Client: What surface of GrpE, a co-chaperone from Anaerolineae, does this nanobody cover?

The target is: MLKSKKDSNNDPAHEEGETIPEEEKLHPTDGTASDQDTETAEETQETTDEQAQLMAELNEARAEAQEYLDGWQRARAEFANYKKRVERENQDSYKRVTGDILSRYLNVIDDLELALKEQPQEGDAGAWAKGIELIYQKLLGMLETEGVKRIQAEGETFDPLLHEALSHEESSEHEDGQIIDVIRQGYKMDERVLRPALVRVAK

The starting nanobody is: EVQLVESGGGQVETGGSLRLSCQASGSISNIYLMAWFRQRPGKEREFVATIIRSLGTKTYGSSVKGRFTISRDNAKSTVYLQMNSLKPEDTAVYYCYALYGDSKSWGQGTQVTVSS

The predicted pose of the binder on its target:
Amino acid sequence: MLKSKKDSNNDPAHEEGETIPEEEKLHPTDGTASDQDTETAEETQETTDEQAQLMAELNEARAEAQEYLDGWQRARAEFANYKKRVERENQDSYKRVTGDILSRYLNVIDDLELALKEQPQEGDAGAWAKGIELIYQKLLGMLETEGVKRIQAEGETFDPLLHEALSHEESSEHEDGQIIDVIRQGYKMDERVLRPALVRVAK
Amino acid sequence: EVQLVESGGGQVETGGSLRLSCQASGSISNIYLMAWFRQRPGKEREFVATIIRSLGTKTYGSSVKGRFTISRDNAKSTVYLQMNSLKPEDTAVYYCYALYGDSKSWGQGTQVTVSS
């Protein structure tokens, strides 16, 4: 059922209006100079009016189709953007949860590192200690697989985004703002600092 | 939460000795390190000494190295600062500090005064 609302000239635009053959305009038909001519003229007039009405209805349908197409394309773009956002949010959530869990175990890694500083080097005790060192290195490797890396602090300049100062001390061996010593290692996961390196800083 | 109580401050003459104590509440097995800081008159709080609980590794500030000794008694949950050869510039409020996990605790401080 065609839409009977037609107000055809709300949108001046179907280009084309110029398909108005111009030919014809001629008669008034008055009279019946010939009844057939009058009827023929009225039928021609009605046929031209029917063509104009059909063109207006076609233009309206085309405008509606274009509006639905534009809406469909916007919906597709919004859905594609939504999918990208959800995927990114899922990855960020995984990293956040993983970082929170791994942060809880950094103190165990600290204790292993401290124990290995005093490891015996020879004998059966030395062989046992090397086995423990392999376990420690395996733990560091697992952290790195999840994107957790040690913050570089030895010999570096203090950066409050990466390091936490335990103290600021005068030092003849270091320039102002240089890290004197690393008291506890820090770790980051990409741009997220899980724990800053705890350092002594020269002033 | 760890609570820290310092004691052992007081007045002493130049060249004298004092021993500070810092008692931690609860088990200190979760404490990564304990430290002493001091705040001299008109100065910011500064590092004095630290002891890392797992192995007792000790680190000293340059102004006290060789004169001060940090130690601990696990049975009493107590860390000590033995201060020898005291100088007037050692006059300060001495604070105990503990790091456990990502948390920190400070004591309320004990006054040490070294007279000329």

Consultant: It covers a helical stretch, D110 to E118, and neighbouring strands and loops bearing L166, I183, R184 and R200. Numbering runs sequentially along each chain, not by an antibody scheme. All structures and effects on binding here are computed, not measured.

Client: In the first trial, does L33→F + L55→A + K104→E impair binding?

Consultant: Yes, predicted binding is severely impaired. CDR2's L55 lay against target L114 and E118, CDR3's K104 paired with target E164, and CDR1's L33 grazed target I183. Glutamate facing E164 could be repulsive, but no reliable pose emerges to confirm that.

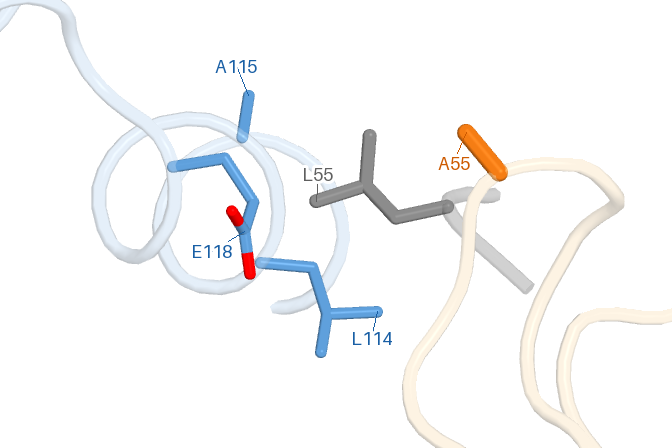
L55→A, overlaid on the earlier pose near target L114, A115 and E118, with the old side chain gray, the new orange and target residues blue. These views use one predicted model apiece and draw its polar contacts as dashes; the text goes by what most predictions agree on, which may be fewer bonds.

Client: Would you expect Y32→M + G101→V to destabilise the complex?

Consultant: Yes, probably greatly. CDR1's Y32 rested on target D110, L114 and R184 and hydrogen-bonded to the I183 backbone, while CDR3's G101 bonded to target R184 through its own backbone. Methionine lacks the ring and hydroxyl, and valine restricts the backbone. The variant's pose is uncertain.

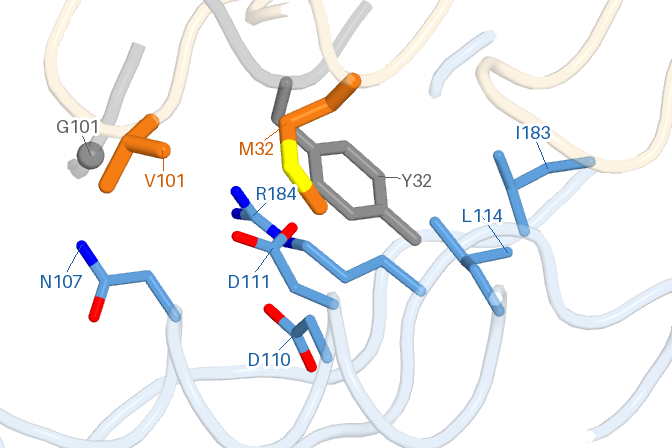
Y32→M + G101→V near target D110, L114, I183 and R184.

Client: Does Y32→T + G101→S compromise binding relative to the running best?

Consultant: Yes, the prediction is weaker. T32 keeps only target R184, S101 makes no lasting contact, and the nanobody's L99 leaves R184. Its T59 gains target I183, but threonine seems too short to span tyrosine's site.

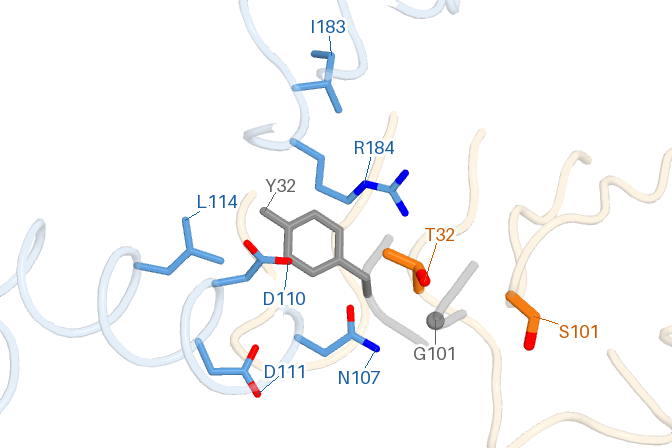
Y32→T + G101→S near target L114, I183 and R184.

Client: Does Y32→I + G56→D + K104→A impair binding?

Consultant: Yes, sharply, in the prediction. The substitutions remove the tyrosine and the charge pairing with target E164, and add an acid at CDR2's G56, which had no stable contact. With no dependable pose, their effects cannot be separated.

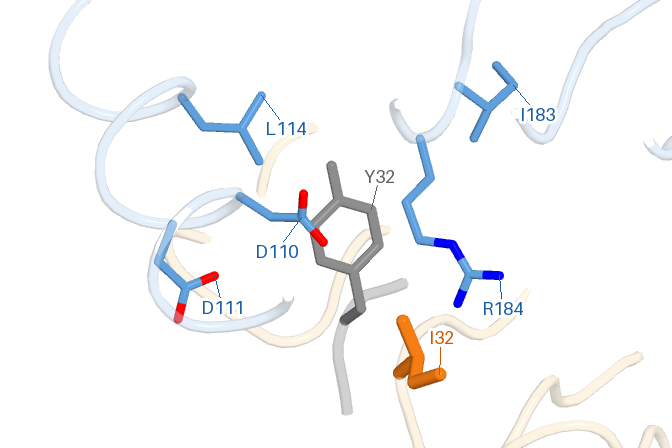
Y32→I near target D110, L114, I183 and R184.

Client: Would I28→T + Y32→I destabilise the complex?

Consultant: Yes, it is likely destabilised. Position 28, in CDR1, holds no contact either way, while I32 merely brushes target N107 and R184. L99 and G101 also let go of target R184, and L55 of target E118, suggesting that the tyrosine steadies contacts beyond its own.

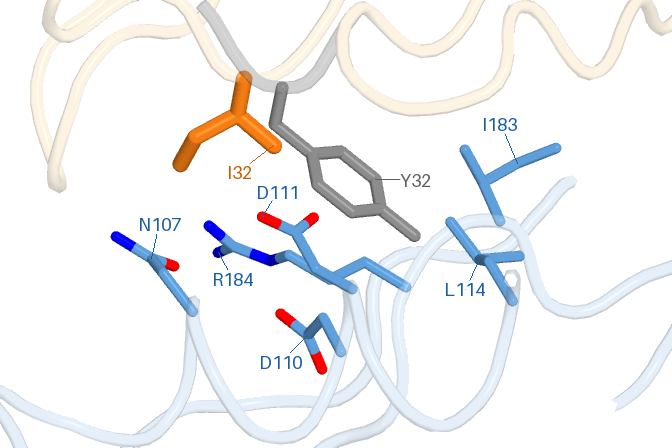
Y32→I near target N107, L114 and R184.

Client: Does S54→I + L55→G compromise binding relative to the running best?

Consultant: No, it's a predicted improvement, and both substitutions carry forward. In CDR2, S54 touched only target L114, whereas I54 covers D111, L114 and A115. G55 gives up L114 and hardly reaches E118. Isoleucine plausibly buries more of the helix's nonpolar face, though glycine's flexibility may also help.

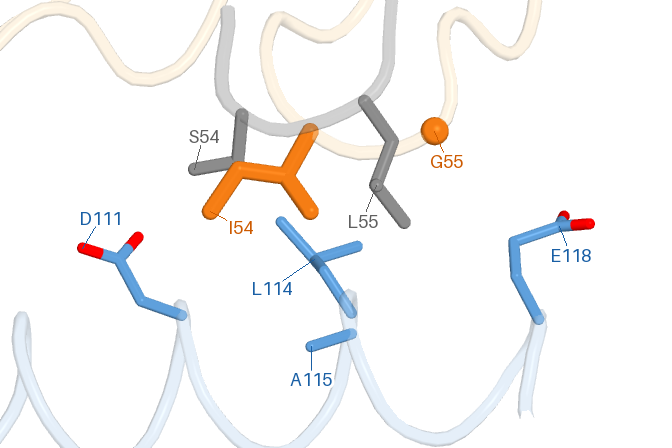
S54→I + L55→G beside target D111, L114, A115 and E118.

Client: Does Y32→Q + R53→H + I54→S impair binding?

Consultant: Yes, modelled binding falls steeply. Q32 retains just a hydrogen bond to target R184. H53 loses the salt bridge that CDR2's R53 makes with target D111 in the running best. S54 hydrogen-bonds to D111 but abandons L114 and A115, so the new polar bonds apparently cannot replace what is lost.

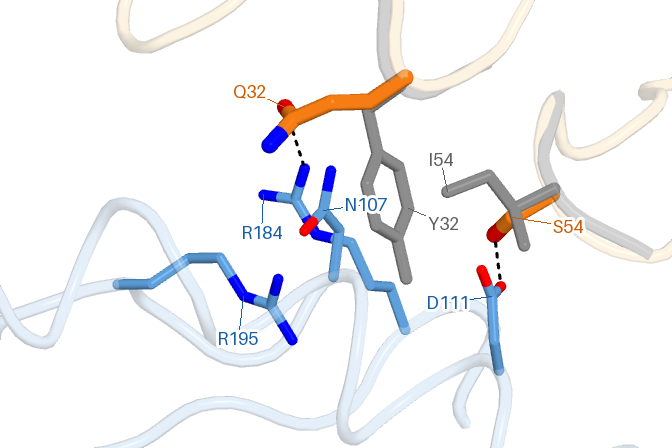
Y32→Q + I54→S near target D111 and R184, with the old binder overlaid on the new pose.

Client: Would you expect Y32→W + I52→T + I54→H to destabilise the complex?

Consultant: Yes, it is probably less stable. W32 covers tyrosine's partners but lacks its hydrogen bond to target I183. CDR2's T52 keeps target L114, as isoleucine did, while H54 retains L114 and loses D111 and A115. Either loss could matter.

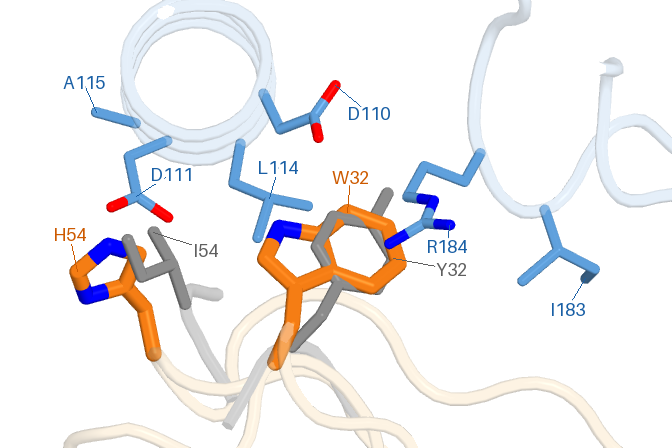
Y32→W + I54→H near target D111, L114, A115 and I183.

Client: Does Y32→W + R53→Y + L99→D compromise binding against the running best?

Consultant: Yes, heavily, by prediction. W32 trades target D110 and L114 for L198, and Y53 cannot keep the salt bridge to target D111. CDR3's L99 leaned on target R184, yet D99 fails to engage it despite the complementary charge. Positions 52, 54 and 101 shed contacts too.

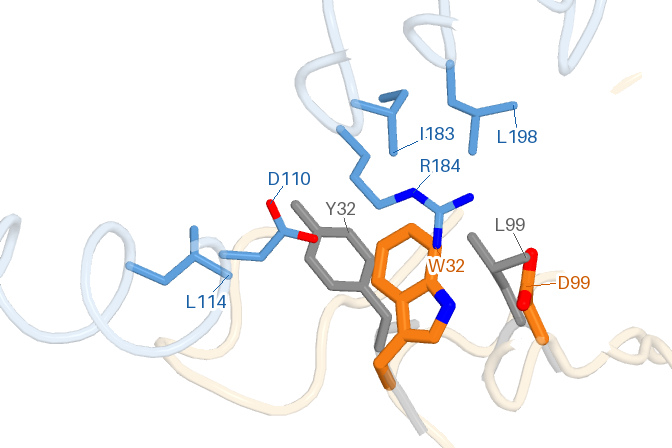
Y32→W + L99→D near target I183, R184 and L198.

Client: Does N30→S + Y32→F + I54→S impair binding?

Consultant: Yes, predicted binding is much worse. CDR1's position 30 stays out of contact. F32 preserves the ring's packing but, lacking a hydroxyl, loses the bond to target I183, and S54 keeps only target L114. The hydroxyl may matter, but it is not tested alone.

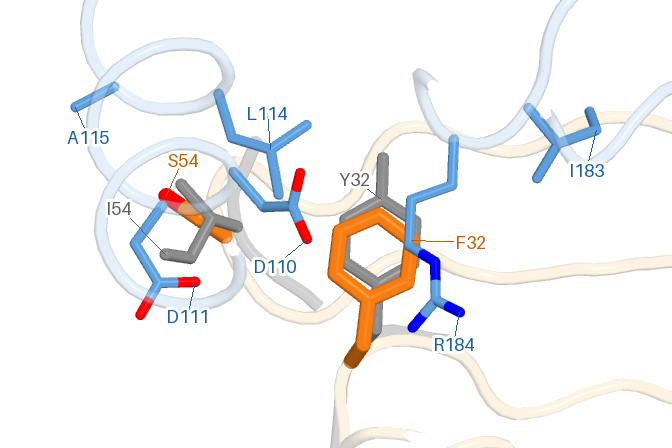
Y32→F + I54→S near target L114, A115 and I183.

Client: Would G101→I + D102→Y destabilise the complex?

Consultant: Yes, likely by a wide margin. CDR3 loses both G101's backbone bond and D102's salt bridge to target R184. I101 meets target N107 instead, and Y102 skims target R104. These bulkier residues seem to redirect the loop.

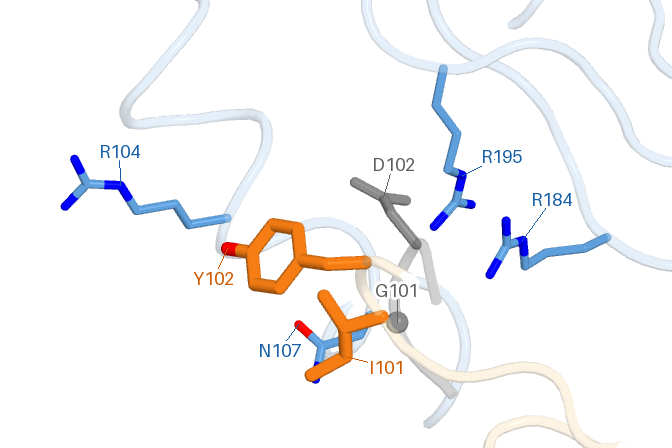
G101→I + D102→Y near target R104, N107 and R184.

Client: Does Y32→W + L99→I compromise binding relative to the running best?

Consultant: Yes, the computed loss is large. W32 again packs broadly without the bond to target I183, and I99 only grazes target R184 and L198. Isoleucine matches leucine's size but branches nearer the backbone, so shape may count here.

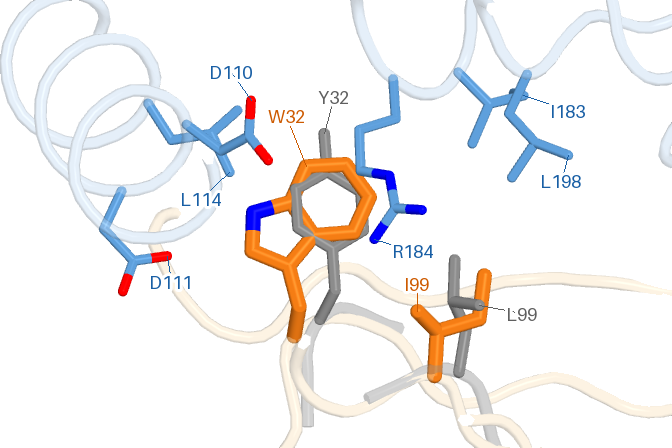
Y32→W + L99→I near target I183, R184 and L198.

Client: Does L99→W + G101→R impair binding?

Consultant: Yes, drastically, as modelled. Both original residues engaged target R184. Tryptophan could crowd it and arginine could repel it, but that is conjecture without a trustworthy pose.

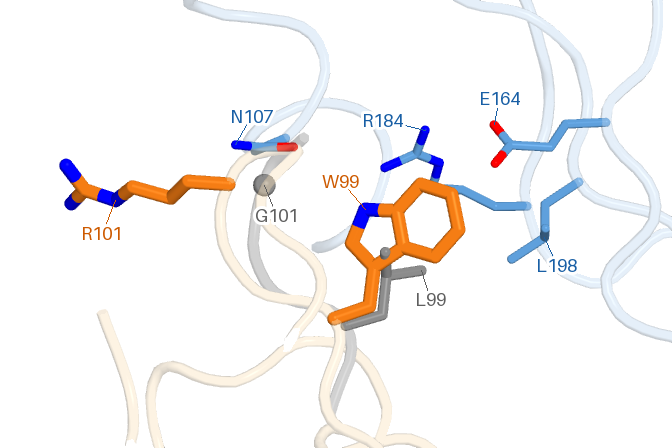
L99→W + G101→R near target N107, E164, R184 and L198.

Client: Would you expect I28→T + I52→T + D102→N to destabilise the complex?

Consultant: No, it is likely stabilised, and this becomes the running best. T28 stays out of contact, T52 keeps target L114, and N102 swaps the salt bridge for glancing contact with target R184 and R195. Framework F47 regains target L166, but it also does so in some poorer variants. The contacts don't explain the gain.

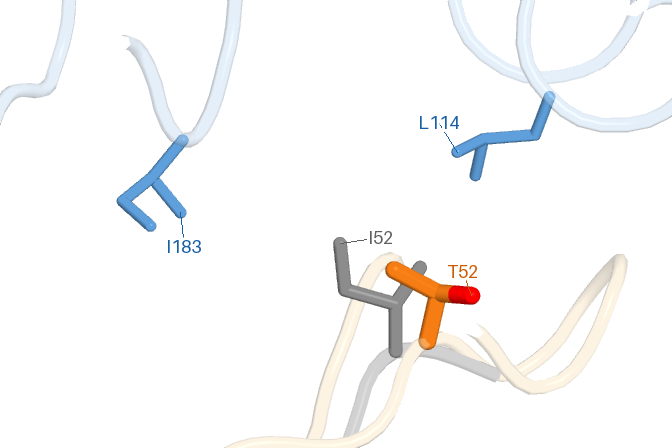
I52→T beside target L114 and I183.

Client: Does L33→Y + G101→T compromise binding relative to the running best?

Consultant: Yes, severely, in the prediction. Y33 presses on target I183, which leucine only brushed, and T101 bonds to target N107 instead of R184. Y32 loses its I183 bond, and F47 and T59 lose target L166 and R200 respectively, suggesting that the nanobody shifts.

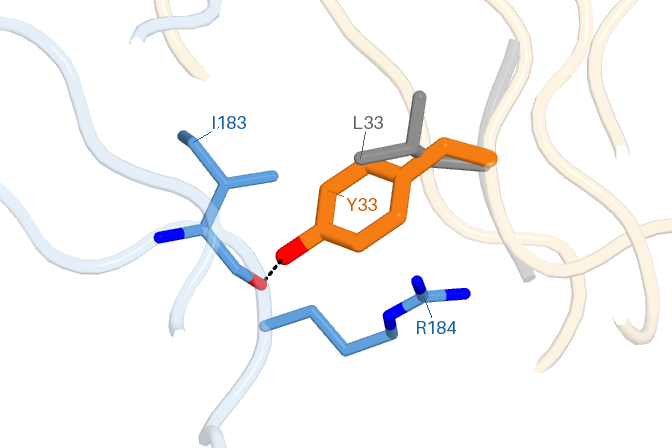
L33→Y beside target I183 and R184.

Client: Does I54→V + T57→P + G101→Q impair binding?

Consultant: Yes, predicted binding drops a long way. V54 keeps target L114 and A115 but loses D111. CDR2's T57 skimmed target K117 and E118, and proline skims only K117. Q101 preserves the backbone bond to target R184. These small changes hardly explain the drop, though loop strain might.

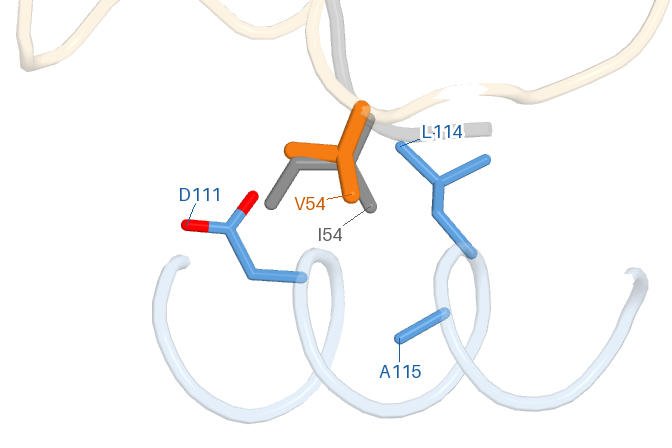
I54→V beside target D111, L114 and A115.

Client: Which design comes out best overall?

Consultant: The one carrying I28→T + I52→T + S54→I + L55→G + D102→N. It has a confidently modelled interface and is predicted to bind far better than the start.

Its sequence is: EVQLVESGGGQVETGGSLRLSCQASGSTSNIYLMAWFRQRPGKEREFVATITRIGGTKTYGSSVKGRFTISRDNAKSTVYLQMNSLKPEDTAVYYCYALYGNSKSWGQGTQVTVSS

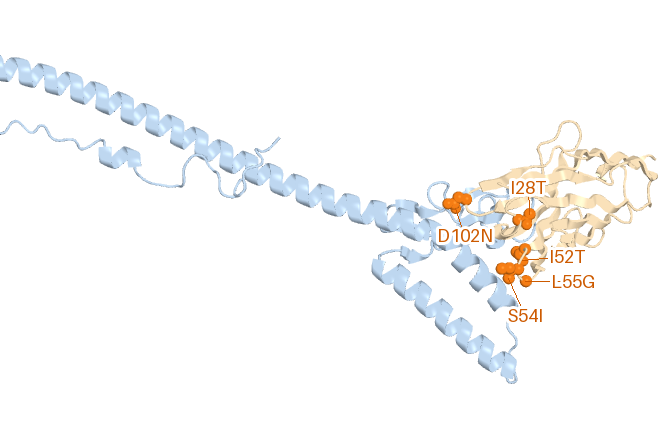
The final complex, with target pale blue, binder pale orange and side chains that differ from the start as orange spheres.

Client: What does this target want from a binder?

Consultant: The predictions favor tyrosine at nanobody position 32, with its ring against target D110, L114 and R184 and a hydrogen bond to the I183 backbone. On the target helix, they favor isoleucine at 54 across D111, L114 and A115, paired with glycine at 55, and arginine at 53 opposite D111. Threonine suffices at 52.

Around target R184, they favor leucine at 99 and glycine at 101, while the salt bridge from 102 appears dispensable. The nanobody's F37, F47 and Y97 supply aromatic cover for target L166, and its T59 and Y60 meet target R200, though none of these is varied. Its K104 pairs with target E164.

The predictions argue against replacing Y32, even with another aromatic, adding any side chain at 101, altering L99, enlarging L33, removing the positive charge at 53 or 104, or putting a smaller or polar residue at 54. Every trial combines substitutions, so these preferences remain inferences from recurring patterns.